The starting design is a nanobody modelled against uridine kinase from Actinomycetes.

Target sequence: MPTSTYDDLLARVRALVTDLARPPVVAIAGHGGAGKSTLALRLAADLGVTEDQVVGTDGLYARTDTERAAMWDLHDWPALVDLLTRVRAEPTPERLAYRYRWYDGSEGDVDEPMPPVVVVEGIRVVRPELMHLVDLAVWIDLDPVAAAVRAKARNLAQGDSEDELALWDTKWVPEGIEYQRLVRPEELADVVVRSEG

Starting design: QVQLVETGGGLVQAGGSLRLSCVASGGIERLTKMGWFRQAPGKERDFVAGIMIVYGTRYYQDSVKGRFTISRDNAKNTVYLQMNSLKPEDTAVYYCKAQRPFADGGIILSEVWGRGTLVTVSS

This is the structural model for those sequences.
């Protein structure tokens, strides 16, 4: 499957901004280490979206009182569905507002001006159950093993322990492989981009 | 080792303002999330405000929303808490926390706390 360039992706998002009476919802997915946040921030900068207006699923963790049993248990998908439903409402809300929840149990309100484009990024945001709420789905083309090599190289340079680096091989990579096998995000996405780093 | 140093605490009258600073040093490129917690006498340490270092996403406990603002200066490795319209119930030791979650994995790999700075709001 041919990949799109960044300029082609940006042009498609700008066309949506022109065509829709509301901010388009752009979902960016890719494996851990594939460059999701880099792409999301680049798009945000080019589209007049401030960094604090980007929605990351890292802020939408499910409440859990035990170690999760499946990869789908990590995030509060109903909360994301609620947020995306609200940002698509007519008239467009003035505020991008949602409940942020982090791993350590801290939670609180995000409340920012509504951006001209709602960019949502996360490792699993491209999935069948969300596509009706997404105007453009983007997949970053890098397999989970290759993405993990990049992530481990960065984390090793930052001084991560051997135990921390091993989690890539024992947990995160197997989950990424399972996600890609079950969901086939490269087939669901509207745009596939090459991971440039 | 990452170290966090809070400054800016003190005594202030109700309705007043204070600005707390948290300076991070040592291994700071490992940090992805910073925030403020507070502990009033006889209570548990409670979340106040957080900021993601990569995106700058900010989130606030309900009781401080609209009065407190968290911000960052990545060049100085500093996170600030601007506290306006202070109330006696804001009296607490304020702690800075930094953590490095394992990205995409839902596990906190490491976290560091500062020693705290006392804020006293008199009526």
């Amino acid at each position: 499957m041919p990949t799109s360039t960044y300029d082609d992706l940006l042009a498609r998002v700008r066309a949506l901004v022109t065509d829709l009476a509301r901010p388009p919802v752009v979902a960016i997915a890719g494996h851990g280490g594939a460059g999701k946040s880099t792409l999301a921030l680049r798009l945000a900068a080019d589209l007049g979206v401030t960094e604090d207006q980007v929605v990351g699923t890292d802020g939408l963790y499910a409440r859990t009182d035990t170690e999760r049993a499946a990869m789908w248990d990590l995030h509060d998908w109903p909360a994301l569905v609620d947020l995306l439903t609200r940002v698509r409402a007519e008239p467009t809300p003035e505020r991008l507002a949602y409940r942020y929840r982090w791993y350590d149990g801290s939670e609180g309100d995000v409340d920012e001006p509504m951006p001209p484009v709602v960019v949502v990024e996360g490792i699993r945001v491209v999935r069948p159950e969300l596509m009706h709420l997404v105007d453009l789905a983007v997949w970053i083309d890098l397999d989970p093993v290759a993405a993990a090599v990049r992530a481990k190289a960065r984390n090793l340079a930052q001084g991560d322990s051997e135990d921390e680096l091993a989690l890539w091989d024992t947990k995160w990579v197997p989950e990424g492989i399972e996600y890609q096998r079950l969901v086939r995000p490269e087939e669901l996405a509207d745009v596939v981009v090459r991971s440039e780093g | 080792q990452v170290q966090l140093v809070e400054t800016g605490g003190g005594l202030v009258q109700a309705g007043g303002s204070l600005r707390l600073s948290c300076v991070a040093s040592g291994g700071i490129e490992r940090l992805t999330k910073m925030g403020w917690f507070r502990q009033a006498p006889g209570k548990e340490r409670d979340f106040v405000a957080g900021i993601m270092i990569v995106y700058g996403t900010r989130y606030y406990q309900d009781s401080v929303k609209g009065r407190f603002t968290i911000s960052r200066d990545n060049a100085k490795n500093t996170v600030y808490l601007q506290m306006n319209s202070l109330k006696p119930e804001d009296t607490a030791v304020y702690y800075c926390k930094a953590q490095r979650p394992f990205a995409d994995g839902g596990i906190i790999l490491s976290e560091v706390w500062g020693r705290g700075t006392l804020v006293t709001v008199s009526s």

Residues are numbered sequentially along each chain, not by an antibody scheme. The binder's CDR2 and adjoining framework lie along the target's strand residues, with backbone hydrogen bonds from binder Y55 to target D52 and from binder Y60 to target D109. CDR3 reaches toward target K36, I123 and W172. Each chain has a D104. All structures and outcomes here are computed predictions, and none comes from an assay.

The first candidate is M52→F + R58→K, both in CDR2. M52 rests against target Y100 and W102, while R58 forms salt bridges with target D52 and E112. In the model, the pair renders the binder far less sticky. K58 keeps both bridges, but F52 leaves the aromatic residues for target D58, and binder Y59 loses target S106. The rigid ring may fit poorly where methionine can bend, though this candidate cannot separate the edits.

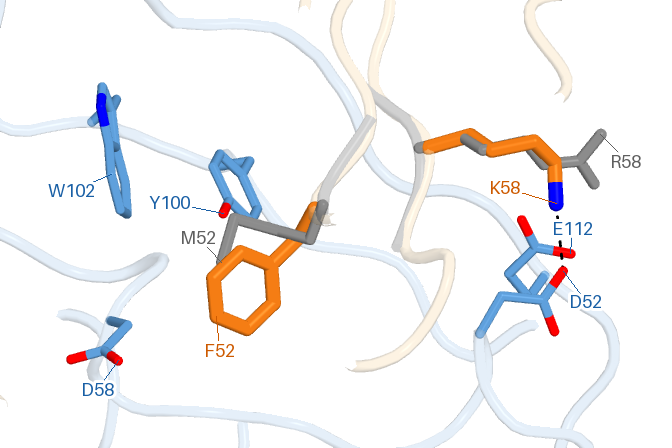
M52→F + R58→K near target D52, D58, Y100, W102 and E112, with old side chains gray, new ones orange and target residues blue. The close-ups each come from a single predicted structure, whose polar contacts are dashed; the description keeps to bonds found in a majority of the models.

Next is Y55→L + Q99→R. In CDR2, Y55 nestles among target S37, L41 and V54 and hydrogen-bonds to E121; in CDR3, Q99 hydrogen-bonds to target W102. Per the model, the pair probably impairs recognition severely. The binder cannot be placed reliably. Leucine lacks tyrosine's hydroxyl and arginine adds bulk and charge, so either could be responsible.

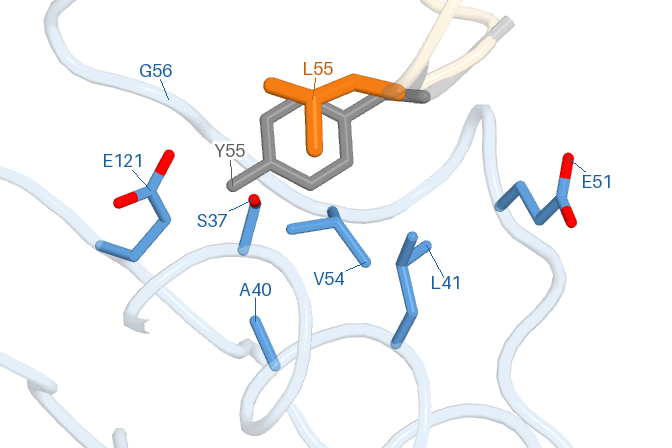
Y55→L, laid onto the earlier pose, with target S37, L41, V54 and E121.

Y59→L replaces a CDR2 ring that lies against target Y100 and S106 to G108 and hydrogen-bonds to S106. The prediction is a large loss in affinity. No dependable binding mode emerges, suggesting that hydrophobicity alone cannot replace the flat ring and its hydroxyl.

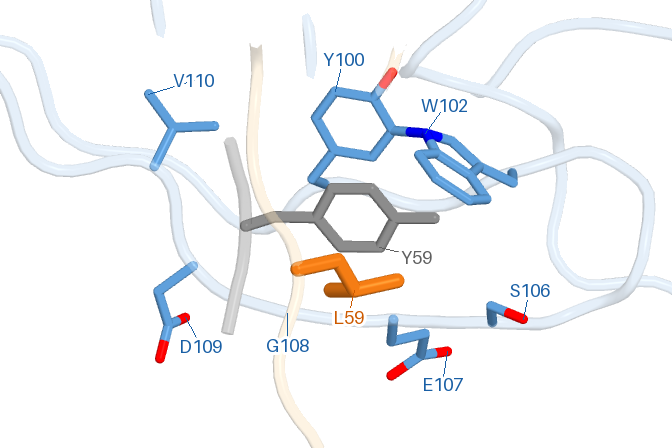
Y59→L beside target Y100, S106, E107 and G108.

T57→S removes a methyl group from a CDR2 residue touching target Y100. Once it is in the sequence, affinity is expected to be much lower. The complex becomes uncertain. Threonine's branch may both fill a small space and favor an extended backbone.

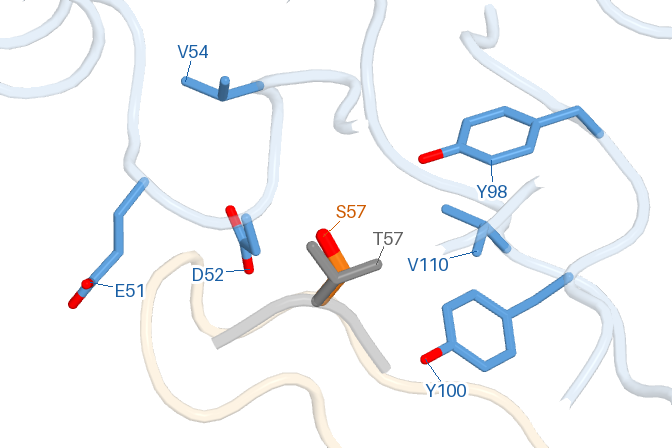
T57→S near target V54, Y98, Y100 and V110.

T57→L puts a larger, nonpolar side chain at the same contact with target Y100. If tested, it should come out far behind the working design, still the starting sequence. Again the model settles on no pose. With smaller and larger replacements both disfavored, threonine's particular shape seems to matter.

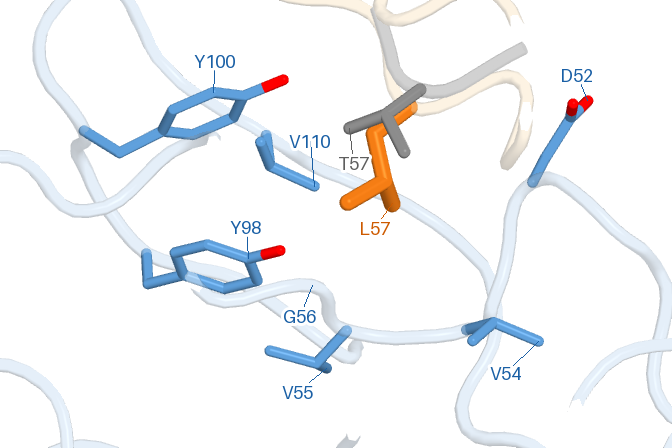
T57→L near target V54, Y98, Y100 and V110.

V54→Q + G105→W alters two lightly engaged positions. V54 in CDR2 grazes target S37, L41 and E51, and G105 in CDR3 grazes target R68, L74 and W172. With both applied, predicted binding is about maintained, and neither is kept. Q54 stays peripheral. W105 meets target D65 and L74, but binder D104 loses its salt bridge to target K36, so gains and losses may cancel.

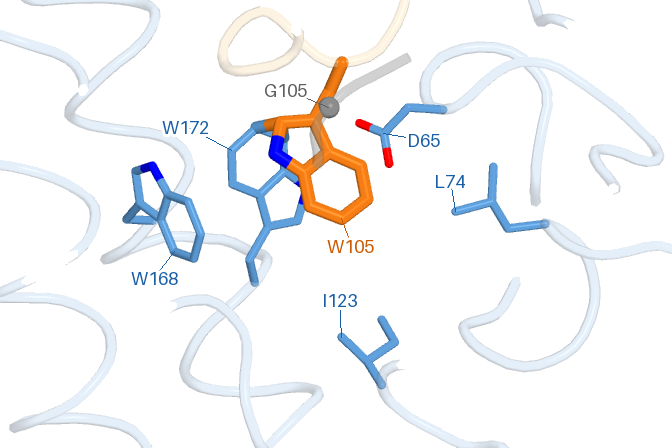
G105→W, with the old binder laid onto the new pose, near target D65, L74 and W172.

G56→S adds a side chain where CDR2 only brushes target D52. The edit renders the modelled binder stickier. The new hydroxyl hydrogen-bonds to target E51, and binder Y55 gains contact with target G56. A small donor beside a carboxylate plausibly explains the gain, even though binder D104 loses contact with target G32, K36 and I123. S56 enters the working design.

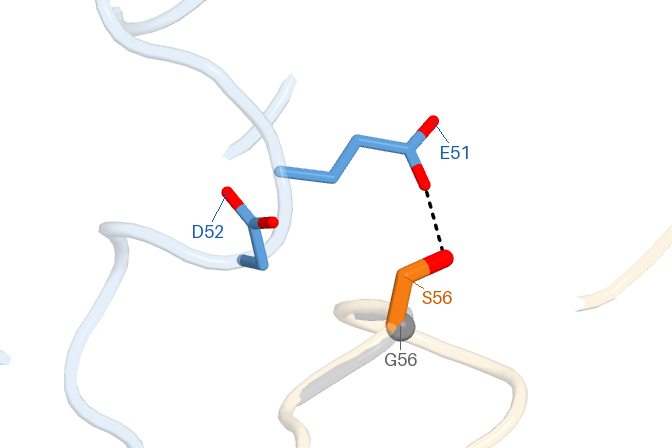
G56→S beside target E51 and D52.

Y59→E puts a carboxylate in place of the ring lying against target Y100 and S106 to G108. Per the model, this probably impairs recognition greatly. No trustworthy pose remains. Losing the ring may suffice to explain this, although nearby target E107 and D109 could also repel the charge.

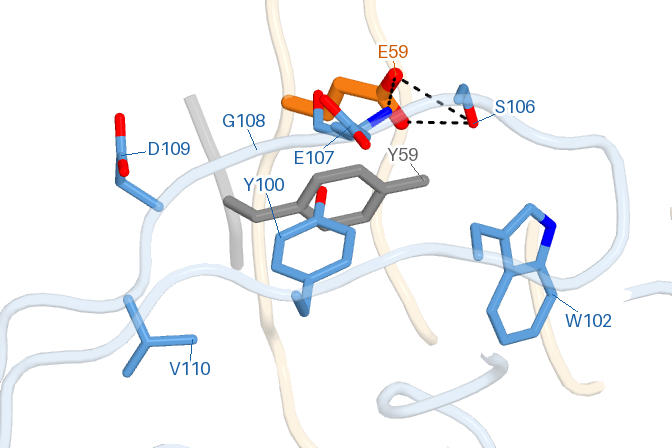
Y59→E near target Y100, S106, E107 and D109.

R58→K now revisits the salt bridges to target D52 and E112 on its own. The prediction is essentially no change in affinity, and R58 stays. Lysine makes both bridges, so either positive side chain appears adequate. This points to M52→F as the likelier cause of the first candidate's loss, though the background now includes S56.

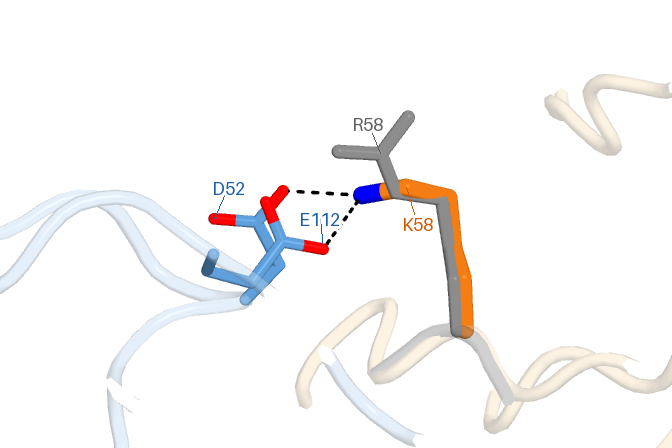
R58→K with target D52 and E112.

Y59→N offers a short amide in place of the ring's contacts with target Y100 and the S106 loop. With it in the sequence, predicted affinity is much lower. The binder's placement is unresolved. Asparagine can hydrogen-bond without adding charge, but probably lacks the reach and surface needed here.

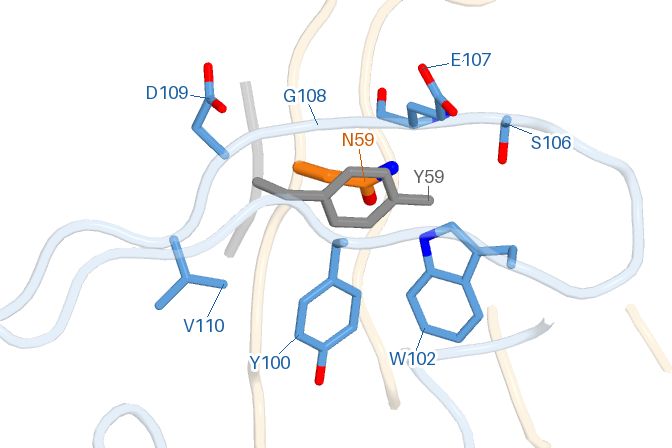
Y59→N beside target Y100, S106, E107 and G108.

G105→Y changes a CDR3 glycine that, in the working design, skims target Y103 and W172. It is predicted to come out ahead. Y105 fits against target I123, W168 and W172 and hydrogen-bonds to the backbone of target G32. Binder D104 regains target K36, while binder K33 loses polar contacts. Tyrosine appears to suit this hydrophobic recess better than tryptophan, which settled elsewhere when tried with V54→Q. Y105 is carried forward.

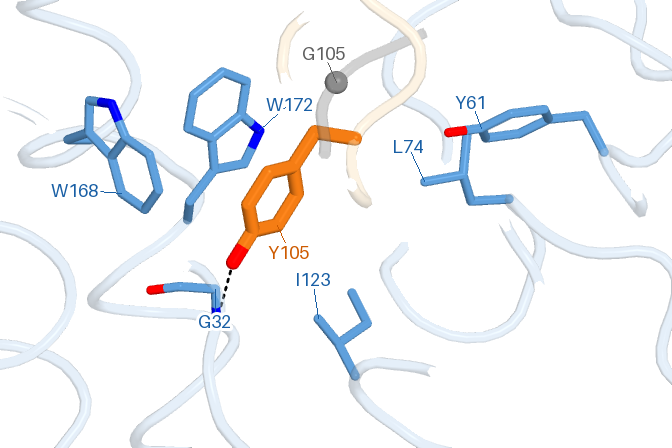
G105→Y among target G32, I123, W168 and W172.

M52→K puts a positive charge on a side chain that now touches target W102. With this applied, binding is expected to be sharply reduced. K52 forms a salt bridge with target D58, but binder D104 loses its backbone hydrogen bond to that residue. Like phenylalanine, lysine abandons the aromatic contact, suggesting that this space prefers a flexible, uncharged chain and that a new salt bridge need not help.

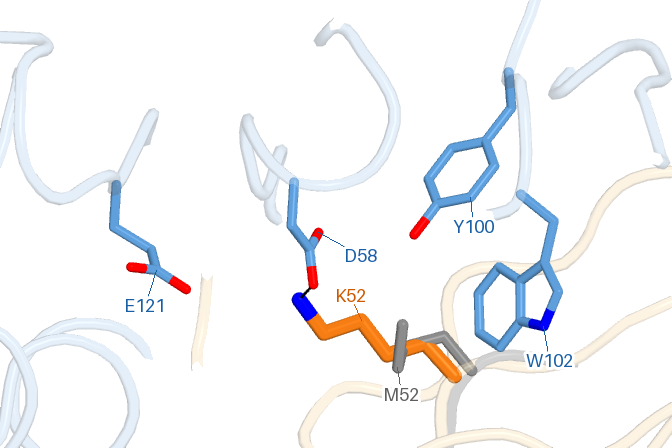
M52→K near target D58, Y100 and W102.

V54→L + P101→Y enlarges a residue in each of CDR2 and CDR3. V54 is only just in reach of target S37, L41 and E51, while P101 touches target W102. Together they render the binder stickier in the prediction, and both join the working design. L54 sits against target S37, and Y101 keeps the W102 contact. Binder M52 shifts from target W102 to D58 and Y100, and binder Y59 loses its hydrogen bond to target S106. Added nonpolar surface may help, but neither edit can be credited alone.

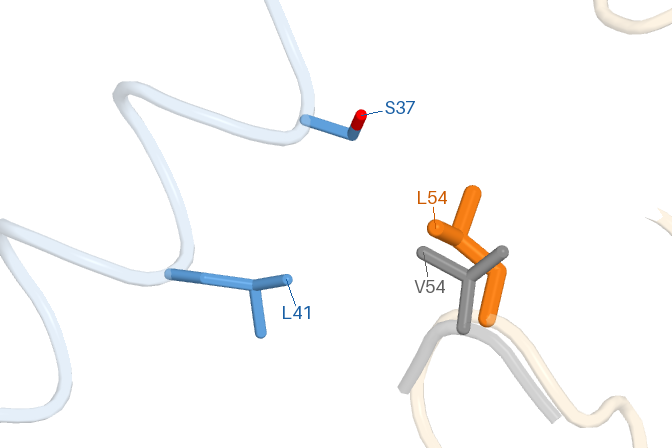
V54→L beside target S37 and L41.

Q99→V removes an amide that now hydrogen-bonds to target D104. Per the model, it probably leaves recognition intact, and it is not adopted. Valine hardly reaches that aspartate, while binder G106 and I108 pick up target Y103. The hydrogen bond seems dispensable, or is offset by these contacts.

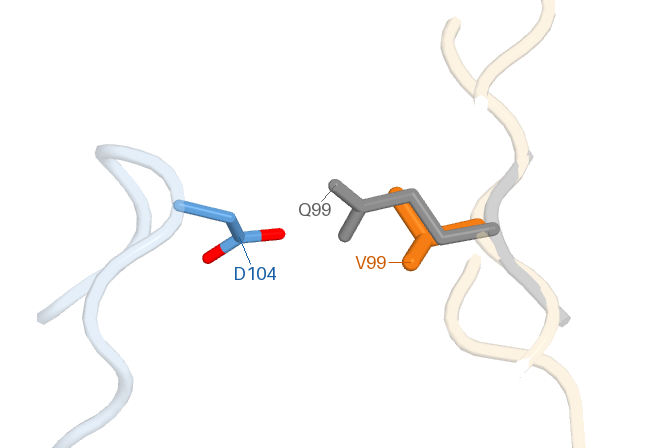
Q99→V beside target D104.

Y59→G deletes the side chain covering target Y100, S106 and G108. The computed result is a large loss in affinity. Glycine makes only glancing contact with target Y100 and D109, and binder R58 loses its bridge to target E112. Together with the leucine, glutamate and asparagine results, this suggests that the ring supports the surrounding interface.

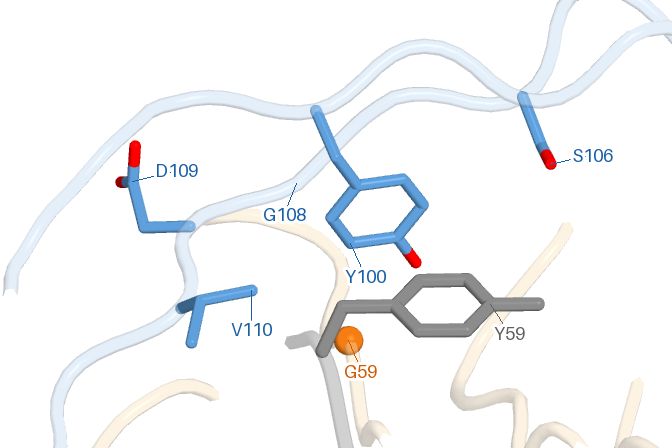
Y59→G near target Y100, S106, G108 and D109.

Q99→K swaps the hydrogen-bond partner of target D104 for a cation. Once it is in the sequence, affinity is predicted to be far lower. Despite the opposite charges, lysine scarcely meets the aspartate. The pose shifts, and binder F47 leaves target S106 and E107. Since valine is tolerated, length or charge is a likelier problem than the lost amide, which would also fit the earlier candidate containing arginine.

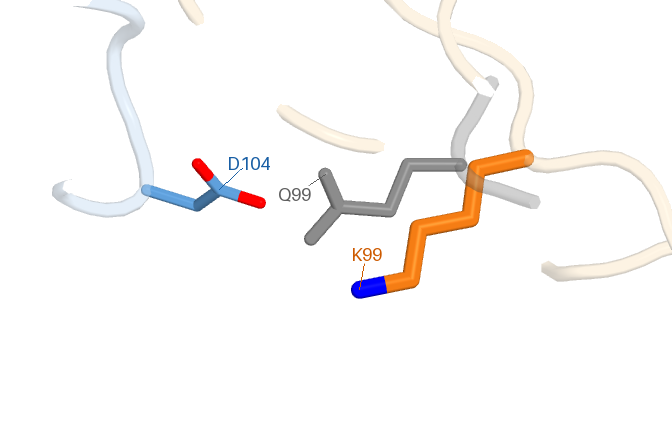
Q99→K beside target D104.

D104→Q neutralizes the binder's CDR3 aspartate, which forms a salt bridge with target K36 but also lies near acidic target D58 and E121. It should come out behind the working design, by a plain but less drastic predicted margin. Glutamine hydrogen-bonds to target E121 and the backbone of target I123, yet the bridge is gone. That charge pair may outweigh the nearby repulsion, although earlier candidates lose it without a net cost.

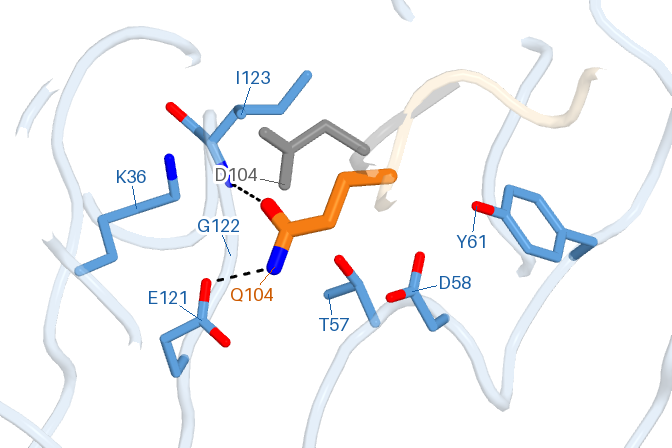
Binder D104→Q among target K36, D58, Y61, E121 and I123.

The best design overall carries V54→L + G56→S + P101→Y + G105→Y. Its interface is modelled with confidence, and its predicted binding is far better than that of the starting design.

Final design: QVQLVETGGGLVQAGGSLRLSCVASGGIERLTKMGWFRQAPGKERDFVAGIMILYSTRYYQDSVKGRFTISRDNAKNTVYLQMNSLKPEDTAVYYCKAQRYFADYGIILSEVWGRGTLVTVSS

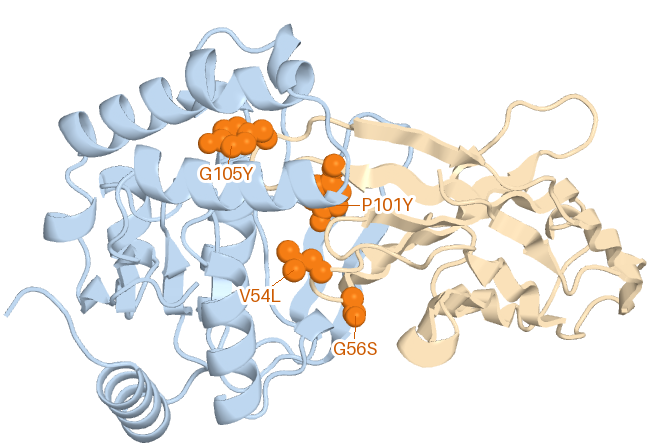
The whole final complex, with the target pale blue, the binder pale orange and side chains that differ from the start as orange spheres.

Against this target, the predictions favor preserving the CDR2 core: tyrosine at binder position 59 over target Y100 and the S106 loop, threonine at 57 and methionine at 52. Binder Y55, set among target S37, L41 and V54, is also worth keeping, though it is only replaced as part of a pair. Position 58 accepts arginine or lysine opposite target D52 and E112.

Predicted gains come from filling lightly used positions around that core, with a small hydroxyl at binder 56 for target E51 and tyrosine at 105 for target I123, W168 and W172. Leucine at 54 and tyrosine at 101 are supported only jointly. Binder 104 favors aspartate over glutamine near target K36, and 99 tolerates neutral glutamine or valine. The predictions argue against removing the ring at 59, resizing 57, or placing lysine at 52 or 99, even with a target carboxylate close by.